# Swapping side chains on a minibinder for a WXXGXW repeat protein

The target is a BcpO-related WXXGXW repeat protein from Pseudomonadota. Its binding site combined strands rich in tyrosine and tryptophan, their charged and aromatic loops, and a largely nonpolar helical stretch near the N-terminus.

Target sequence: MRIQIAIGALTLAAAAALAPRASEARVYVNVDIAPPPPRVVVVPDPRPGYEWAPGYWYWNGAYHRHYWHDGYWIRARAGHHWVGAHWEPYGPRWRYVPGYWQ

The starting design was a helical minibinder of 85 residues.

Starting sequence: SERRRKEERFERNWQRLEELEQRIMELNGRRGEDGAEEQDEVAEFFSALYAEMAGMSPDEQERMQQELIAAMDAQIARLEAEEQQ

The predicted pose of the binder on its target:
């Protein structure tokens, strides 16, 4: 999966920091170690016009650890729902699924 | 140790990036439709970034963090200037 972001300088810096890809190849992260349980947090009170995206664990192979990304508010889009990043069982391993709009 | 020092720098840099992300989301929340689009793009970016980062070496991650911090600082400066104008 190629990271494409239309955030001006941020997009340019991300492209410079990441290795170029010849095609839109999907990057899969499969890890032997199960993610820890989700951190127990208080779900914030509803915010009109916003949708709560729950926090999630991600994997850092350089340090062999899962790290936590806090939940955040994202503006609701009529007819769409944000599916937050999560892990799925994948045979004897766990697969990271990046977030997406459905 | 050197590995511990690299990991501590990674954690500090990432904490900084999370603070900058929160600030960008806040500023974009004030911009109507253009801000909503940028908020979506930021969420998609970070979620996808973790898939790319999982295979990076410590040095690659640190370089990426420094470039992202600089880019996010610049974007925040632009958004703040727009708000004051």

All structures and binding outcomes here were computed, not measured. Each mutant was built from and compared with the best design so far, called the reference. Swaps always name binder residues.

## E18Q

E18, on the binder's first helix, sat near the target's similarly charged D70. The complex bearing E18Q was predicted to be tighter than the starting one, and this mutant became the reference. Q18 hydrogen-bonded to the target backbone at W68 and D70. An amide can donate hydrogen bonds where a carboxylate cannot, and in this background losing the charge may also have helped.

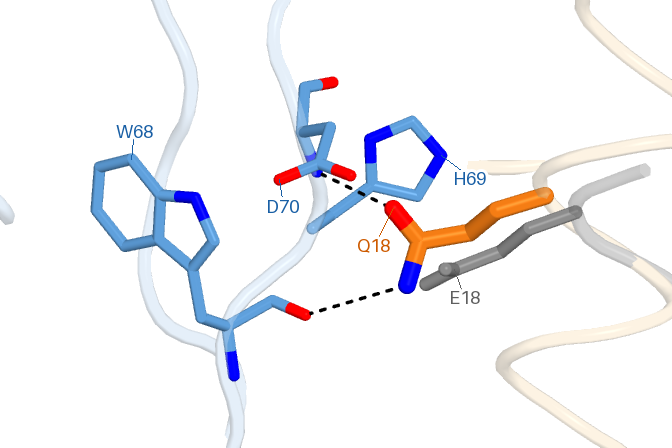
E18Q beside the target's W68, H69 and D70, with the old side chain gray, the new one orange and target residues blue. Only one of the repeated predictions is pictured each time, with dashes for its possible hydrogen bonds; the text counts only contacts that most of the models share.

## Q22R, Y50P and M64F

On the first helix, Q22 grazed the target's D70 and G71. Y50, on the second, lay against the target's Y56, Y58, H69 and Y96, while M64, on the third, had no lasting contact. Carrying these swaps, the binder was expected to attach more firmly, so all were kept.

R22 formed a salt bridge with the target's D70, P50 retained the target's Y58 and Y96, and F64 found no partner. The binder's W14 also reached the target's W68 backbone and H69, though some contacts elsewhere disappeared. Charge pairing or repacking around the smaller proline may have helped, but no swap could be credited alone.

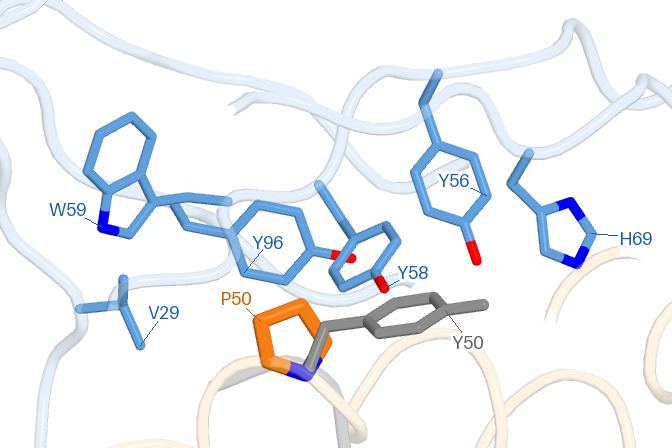
Y50P with the target's V29, Y56, Y58, W59, H69 and Y96.

## E7I, E21D and F46D

The first helix's E7 touched the target's Y63, formed a salt bridge with its R65 and hydrogen-bonded to its Y67. E21 hydrogen-bonded to the target's H69, and F46, on the second helix, brushed its Y56 and H69. Introduced into the reference, the swaps produced a large loss in predicted binding and were dropped.

The mutant could not be placed reliably on the target. Replacing a hydrophobic ring with aspartate may have disturbed the binder's own packing, but the other swaps could have contributed.

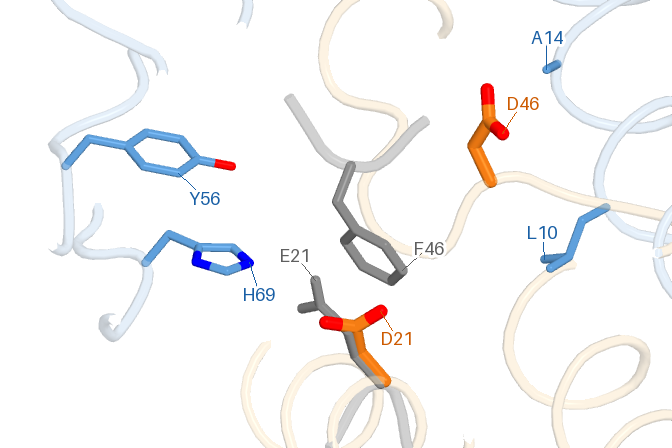
F46D and E21D laid onto the reference's pose, with the target's L10, A14, Y56 and H69.

## E33D

E33, early in the second helix, only skimmed the target's R75. With E33D, the target was predicted to find the binder an essentially unchanged partner, and the reference stayed. D33 remained just as marginal, while the binder's A36 lost contact with the target's R75. Shortening a peripheral acid apparently mattered little.

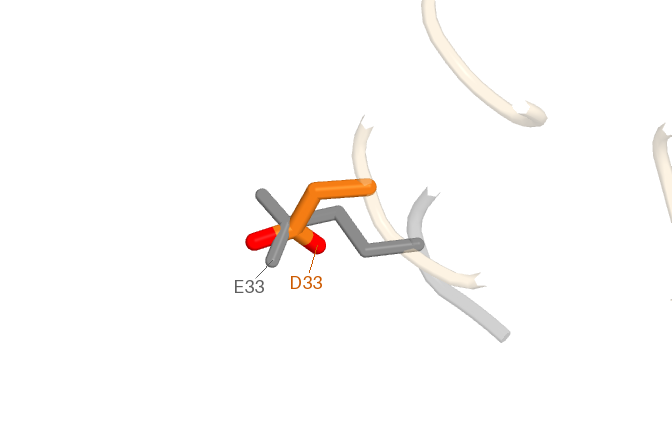
E33D, with no target residue close enough to be drawn.

## W14M

W14, on the first helix, rested on the target's Y58 and H69 and hydrogen-bonded to its W68 backbone. Our model estimated that W14M boosted binding, making this the new reference.

M14 made only light contact with the target's Y58. Elsewhere, the binder's F10 gained the target's N60, and the binder's D40 hydrogen-bonded to the target's W101. Local contacts did not explain the gain, though a flexible methionine may have let the surfaces settle better than a rigid indole did.

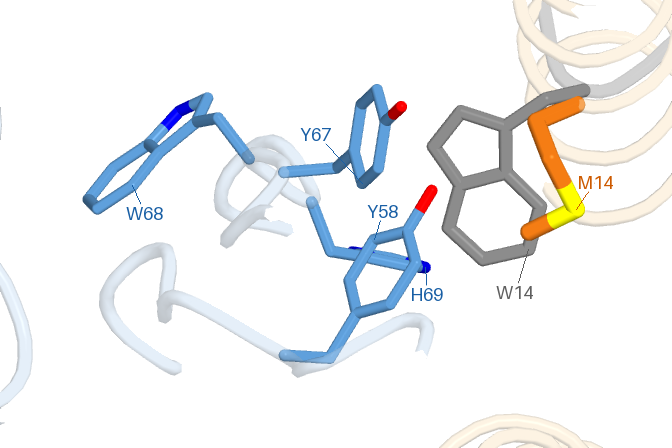
W14M with the target's Y58, Y67, W68 and H69.

## A71E

A71, on the third helix, just reached the target's I5. There was reason to expect that A71E made binding neither stronger nor weaker, so it was set aside. The longer E71 lay against the target's T11, a contact evidently worth little by itself.

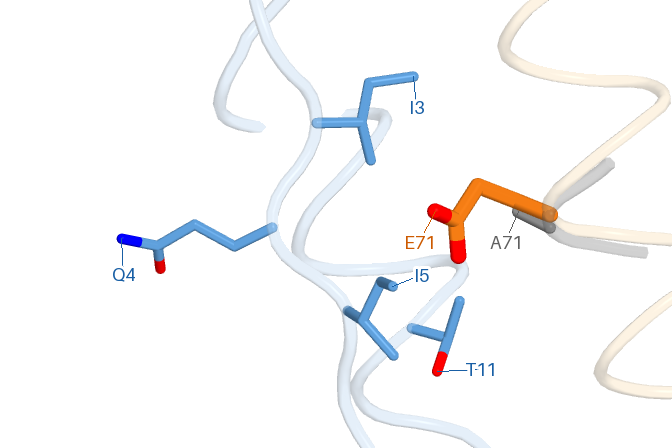
A71E with the target's I3, Q4, I5 and T11.

## E52L

E52, on the second helix, grazed the target's L18. The complex with E52L was likely no different in computed strength, and the swap was not kept. L52 made no persistent contact, so its hydrophobic side chain probably had little target surface to bury.

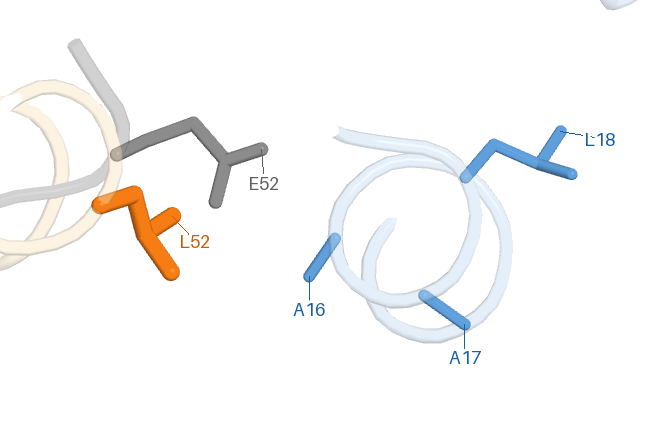
E52L with the target's A16, A17 and L18.

## F45I

The second helix's F45 lay on A14 and L18 of the target's helix. Carrying F45I, the binder was predicted to attach about as firmly, leaving the reference in place. I45 lost those contacts, while the backbone of the binder's G29 hydrogen-bonded to the target's Y50. Either the ring contributed little or the new bond compensated.

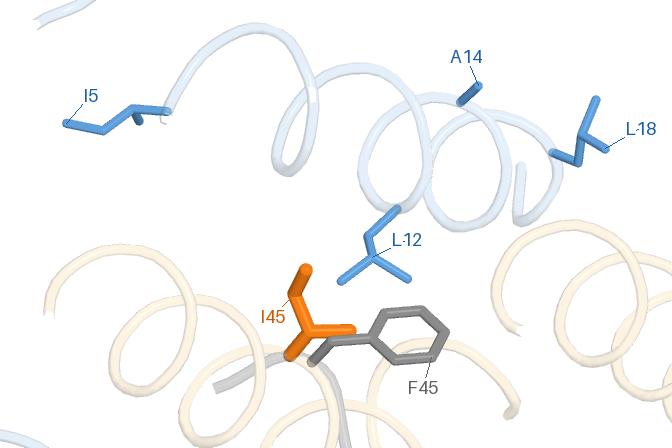
F45I with the target's I5, L12, A14 and L18.

## R4W

R4, near the binder's N-terminus, sat close to another positive charge, the target's R65. R4W produced no net change in predicted binding and was left out. W4 found no stable partner. The repulsion it removed was probably weak, as is common between flexible, solvated side chains.

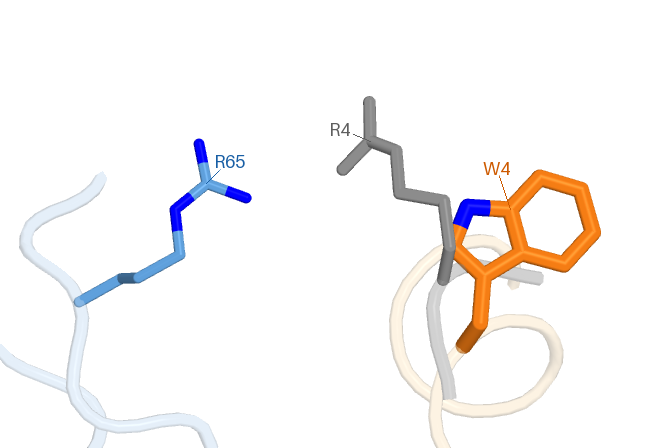
R4W with the target's R65.

## E7T, E21Q and E44N

E7 engaged the target's Y63, R65 and Y67, E21 bonded to its H69, and E44, on the second helix, lay against its W82. With these swaps, the target was expected to find an equally good partner, so the reference stood.

T7 kept only the target's Y63, whereas Q21 and N44 preserved their predecessors' contacts. The binder also gained contacts with the target's R47, I74 and R75, while its F10 left the target's N60. The acids seemed replaceable, although those gains could have masked a cost.

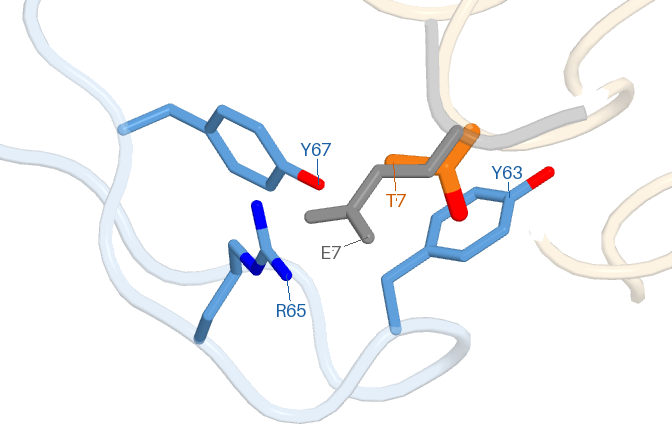
E7T with the target's Y63, R65 and Y67.

## Q18N, E52P and F64L

Q18 touched the target's H69 and bonded to its D70 backbone, E52 skimmed its L18, and F64 now rested on its I3. Our model estimated that the swaps left binding about the same, and none was retained.

The pose shifted. N18 hydrogen-bonded to the target's H69, P52 met its L18, and L64 met its A17. The binder apparently traded one set of contacts for a comparable one.

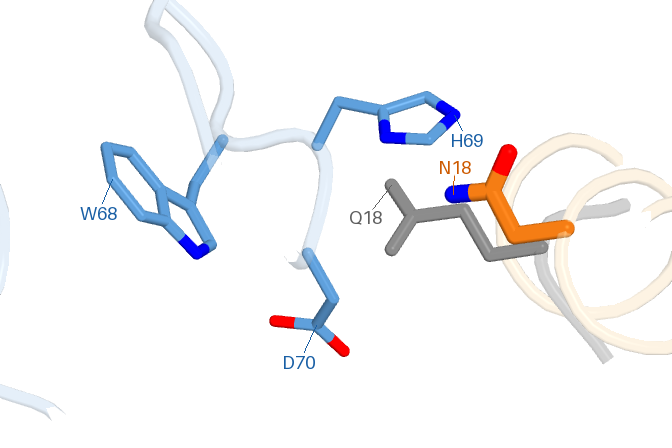
Q18N with the target's W68, H69 and D70.

## E7R, E41Q and P50F

E7 held its salt bridge with the target's R65, E41 on the second helix brushed the target's T11, and P50 sat on the target's Y58 and Y96. These swaps were expected to make binding neither stronger nor weaker, and were discarded.

In a shifted pose, R7 lay against the target's Y63 and R65 despite the like charge, and Q41 grazed its I7. F50 regained the target's Y56 and H69. Better aromatic packing may have offset the charge reversal, or both positions may simply have been tolerant.

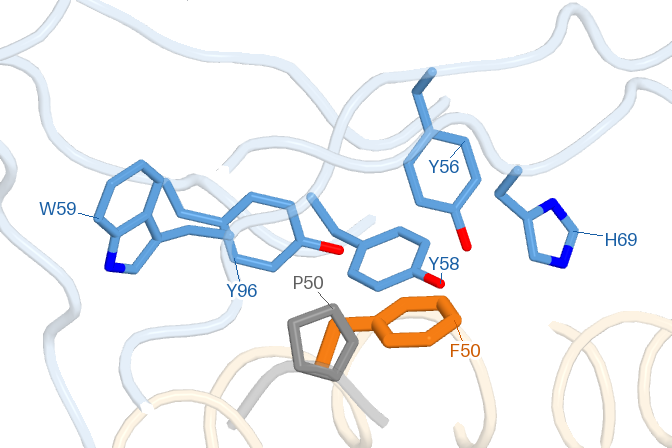
P50F with the target's Y56, Y58, W59, H69 and Y96.

## F10V

F10, on the first helix, nestled against the target's N60, Y63 and Y67. The complex bearing F10V was predicted to be looser, so phenylalanine stayed. V10 reached only the target's Y63. A short, branched side chain probably could not fill the space that the ring had occupied between the tyrosines.

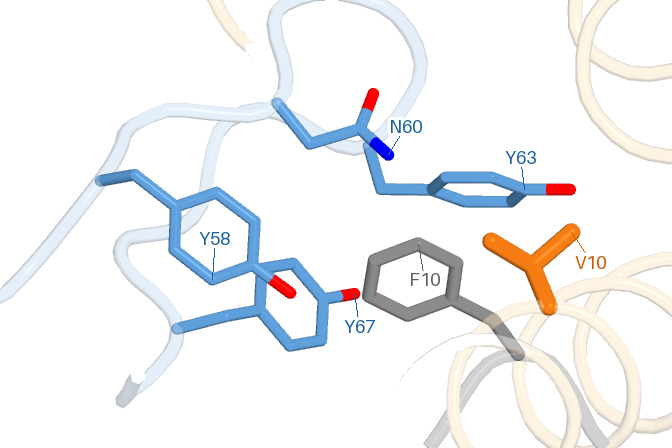
F10V with the target's Y58, N60, Y63 and Y67.

## Q61T

Q61, on the third helix, hydrogen-bonded to the target's N60. Carrying Q61T, the binder was expected to attach with equal firmness, and the reference held. The shorter T61 hardly reached that asparagine, while the binder gained contacts with the target's I7 and L10. The bond therefore looked dispensable or easily offset.

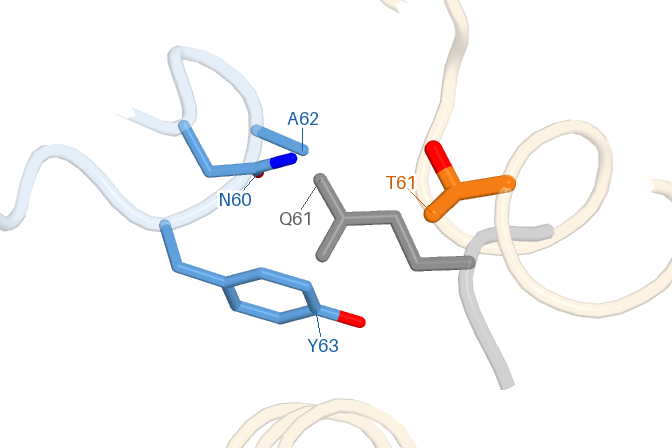
Q61T with the target's N60, A62 and Y63.

## A48G

A48, on the second helix, lightly touched the target's P98. A48G produced no net change in modelled binding and was not adopted. G48 stayed in similarly faint contact, suggesting that the methyl group had added little.

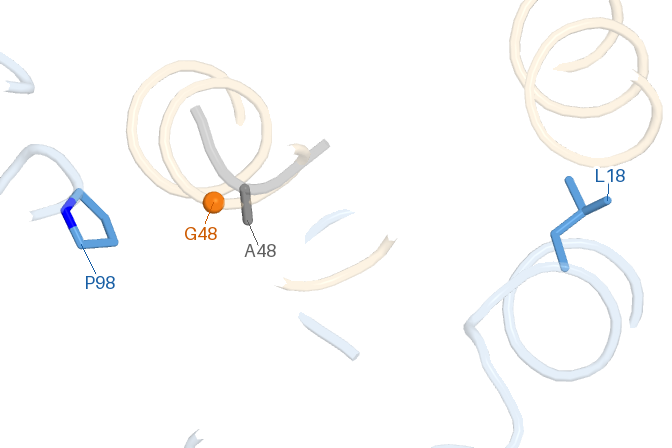
A48G with the target's L18 and P98.

## Q18E, E41R and F64M

Q18 contacted the target's H69 and D70 backbone, E41 skimmed its T11, and F64 lay on its I3. With these swaps, the target was predicted to find an unchanged partner, so they were set aside.

E18 kept the glutamine's contacts but restored the like charge near the target's D70. R41 grazed the target's L10, and M64 lost contact. The earlier benefit of glutamine thus seemed to depend on context. Perhaps the binder's R22, introduced since, tempered the repulsion.

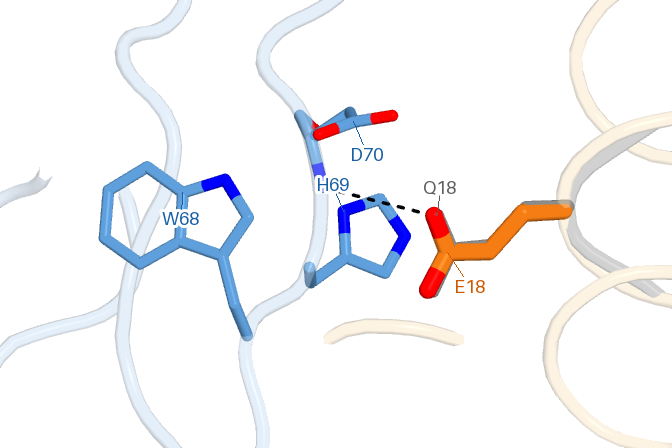
Q18E with the target's W68, H69 and D70.

## E38K, E41M and R78F

On the second helix, E38 had no regular partner and E41 brushed the target's T11. R78, on the third, skimmed the target's I7 and G8. Our model estimated that the swaps did not appreciably change binding, and the reference remained.

K38 and M41 both settled on the target's T11, while F78 made no lasting contact. The binder's M25 and Q39 reached the target's I74, and its E26 paired with the target's R47. These added contacts apparently brought little net benefit.

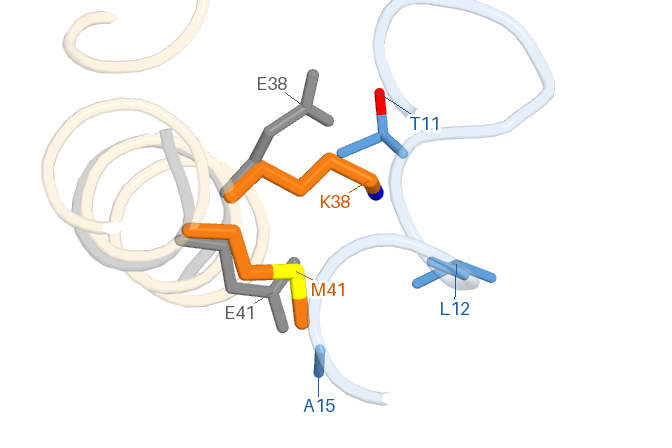
E41M and E38K with the target's T11, L12 and A15.

## E33D, A71E and M72S

Neither E33 nor the third helix's M72 had a steady partner in this reference, and A71 just reached the target's I5. There was reason to expect that these swaps made binding stronger, and all were kept.

E71 lay against the target's T11 and now hydrogen-bonded to it, while D33 and S72 had no lasting contacts. The contacts with the target's I74 and R47 reappeared, but they had also accompanied neutral mutants. E33D and A71E had each looked neutral alone, suggesting a role for M72S or the combination. A smaller neighbor may have let E71 form its bond, though M72S was never tested separately.

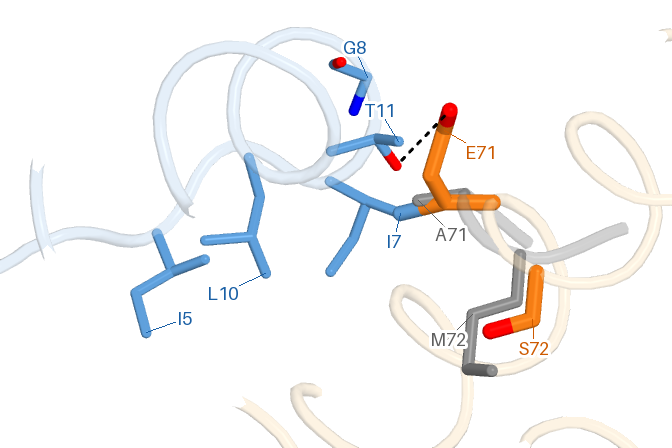
A71E and M72S with the target's I5, I7, G8, L10 and T11.

## The resulting design

That last mutant was the best overall, carrying W14M, E18Q, Q22R, E33D, Y50P, M64F, A71E and M72S. It was predicted to bind far better than the starting design, with a confidently modelled interface.

Final sequence: SERRRKEERFERNMQRLQELERRIMELNGRRGDDGAEEQDEVAEFFSALPAEMAGMSPDEQERFQQELIAESDAQIARLEAEEQQ

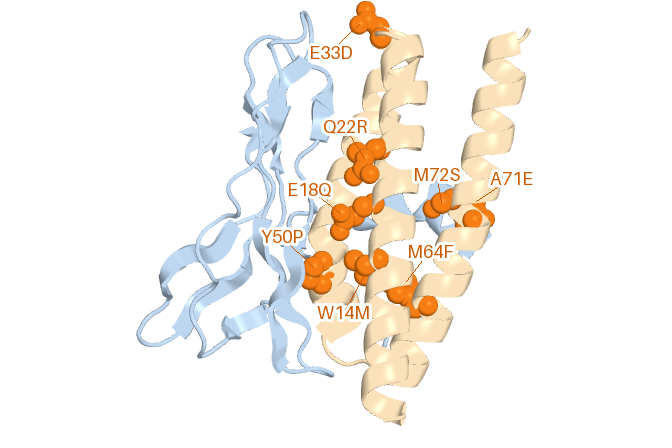
The final complex, with the target pale blue, the binder pale orange and side chains differing from the start as orange spheres.

## What this target wants from a binder

The predictions favored a first helix fitted closely to the target's aromatic strands. Binder position 10 preferred phenylalanine to valine against the target's Y58, N60, Y63 and Y67. Position 14 preferred flexible methionine to tryptophan beside the target's Y58. At position 18, an amide able to bond to the target's W68 and D70 backbone was a good choice, although glutamate was tolerated in a later combination.

Along the second helix, the modelled interface placed the binder's P50 on the target's Y58 and Y96, its A43 and E44 on the target's W82, and its D40 with the target's R77 and W101. Position 50 also accommodated an aromatic ring, and positions 40 and 43 went untested. Facing the target's helix, glutamate at binder position 71 was favored only in the mutant that also carried S72 and D33.

The predictions argued against shrinking F10 to valine and against combining E7I, E21D and F46D. Aspartate at 46 was the leading but unproven suspect, since positions 7 and 21 accepted other swaps. Peripheral hydrophobic residues and extra contacts alone offered little predicted gain.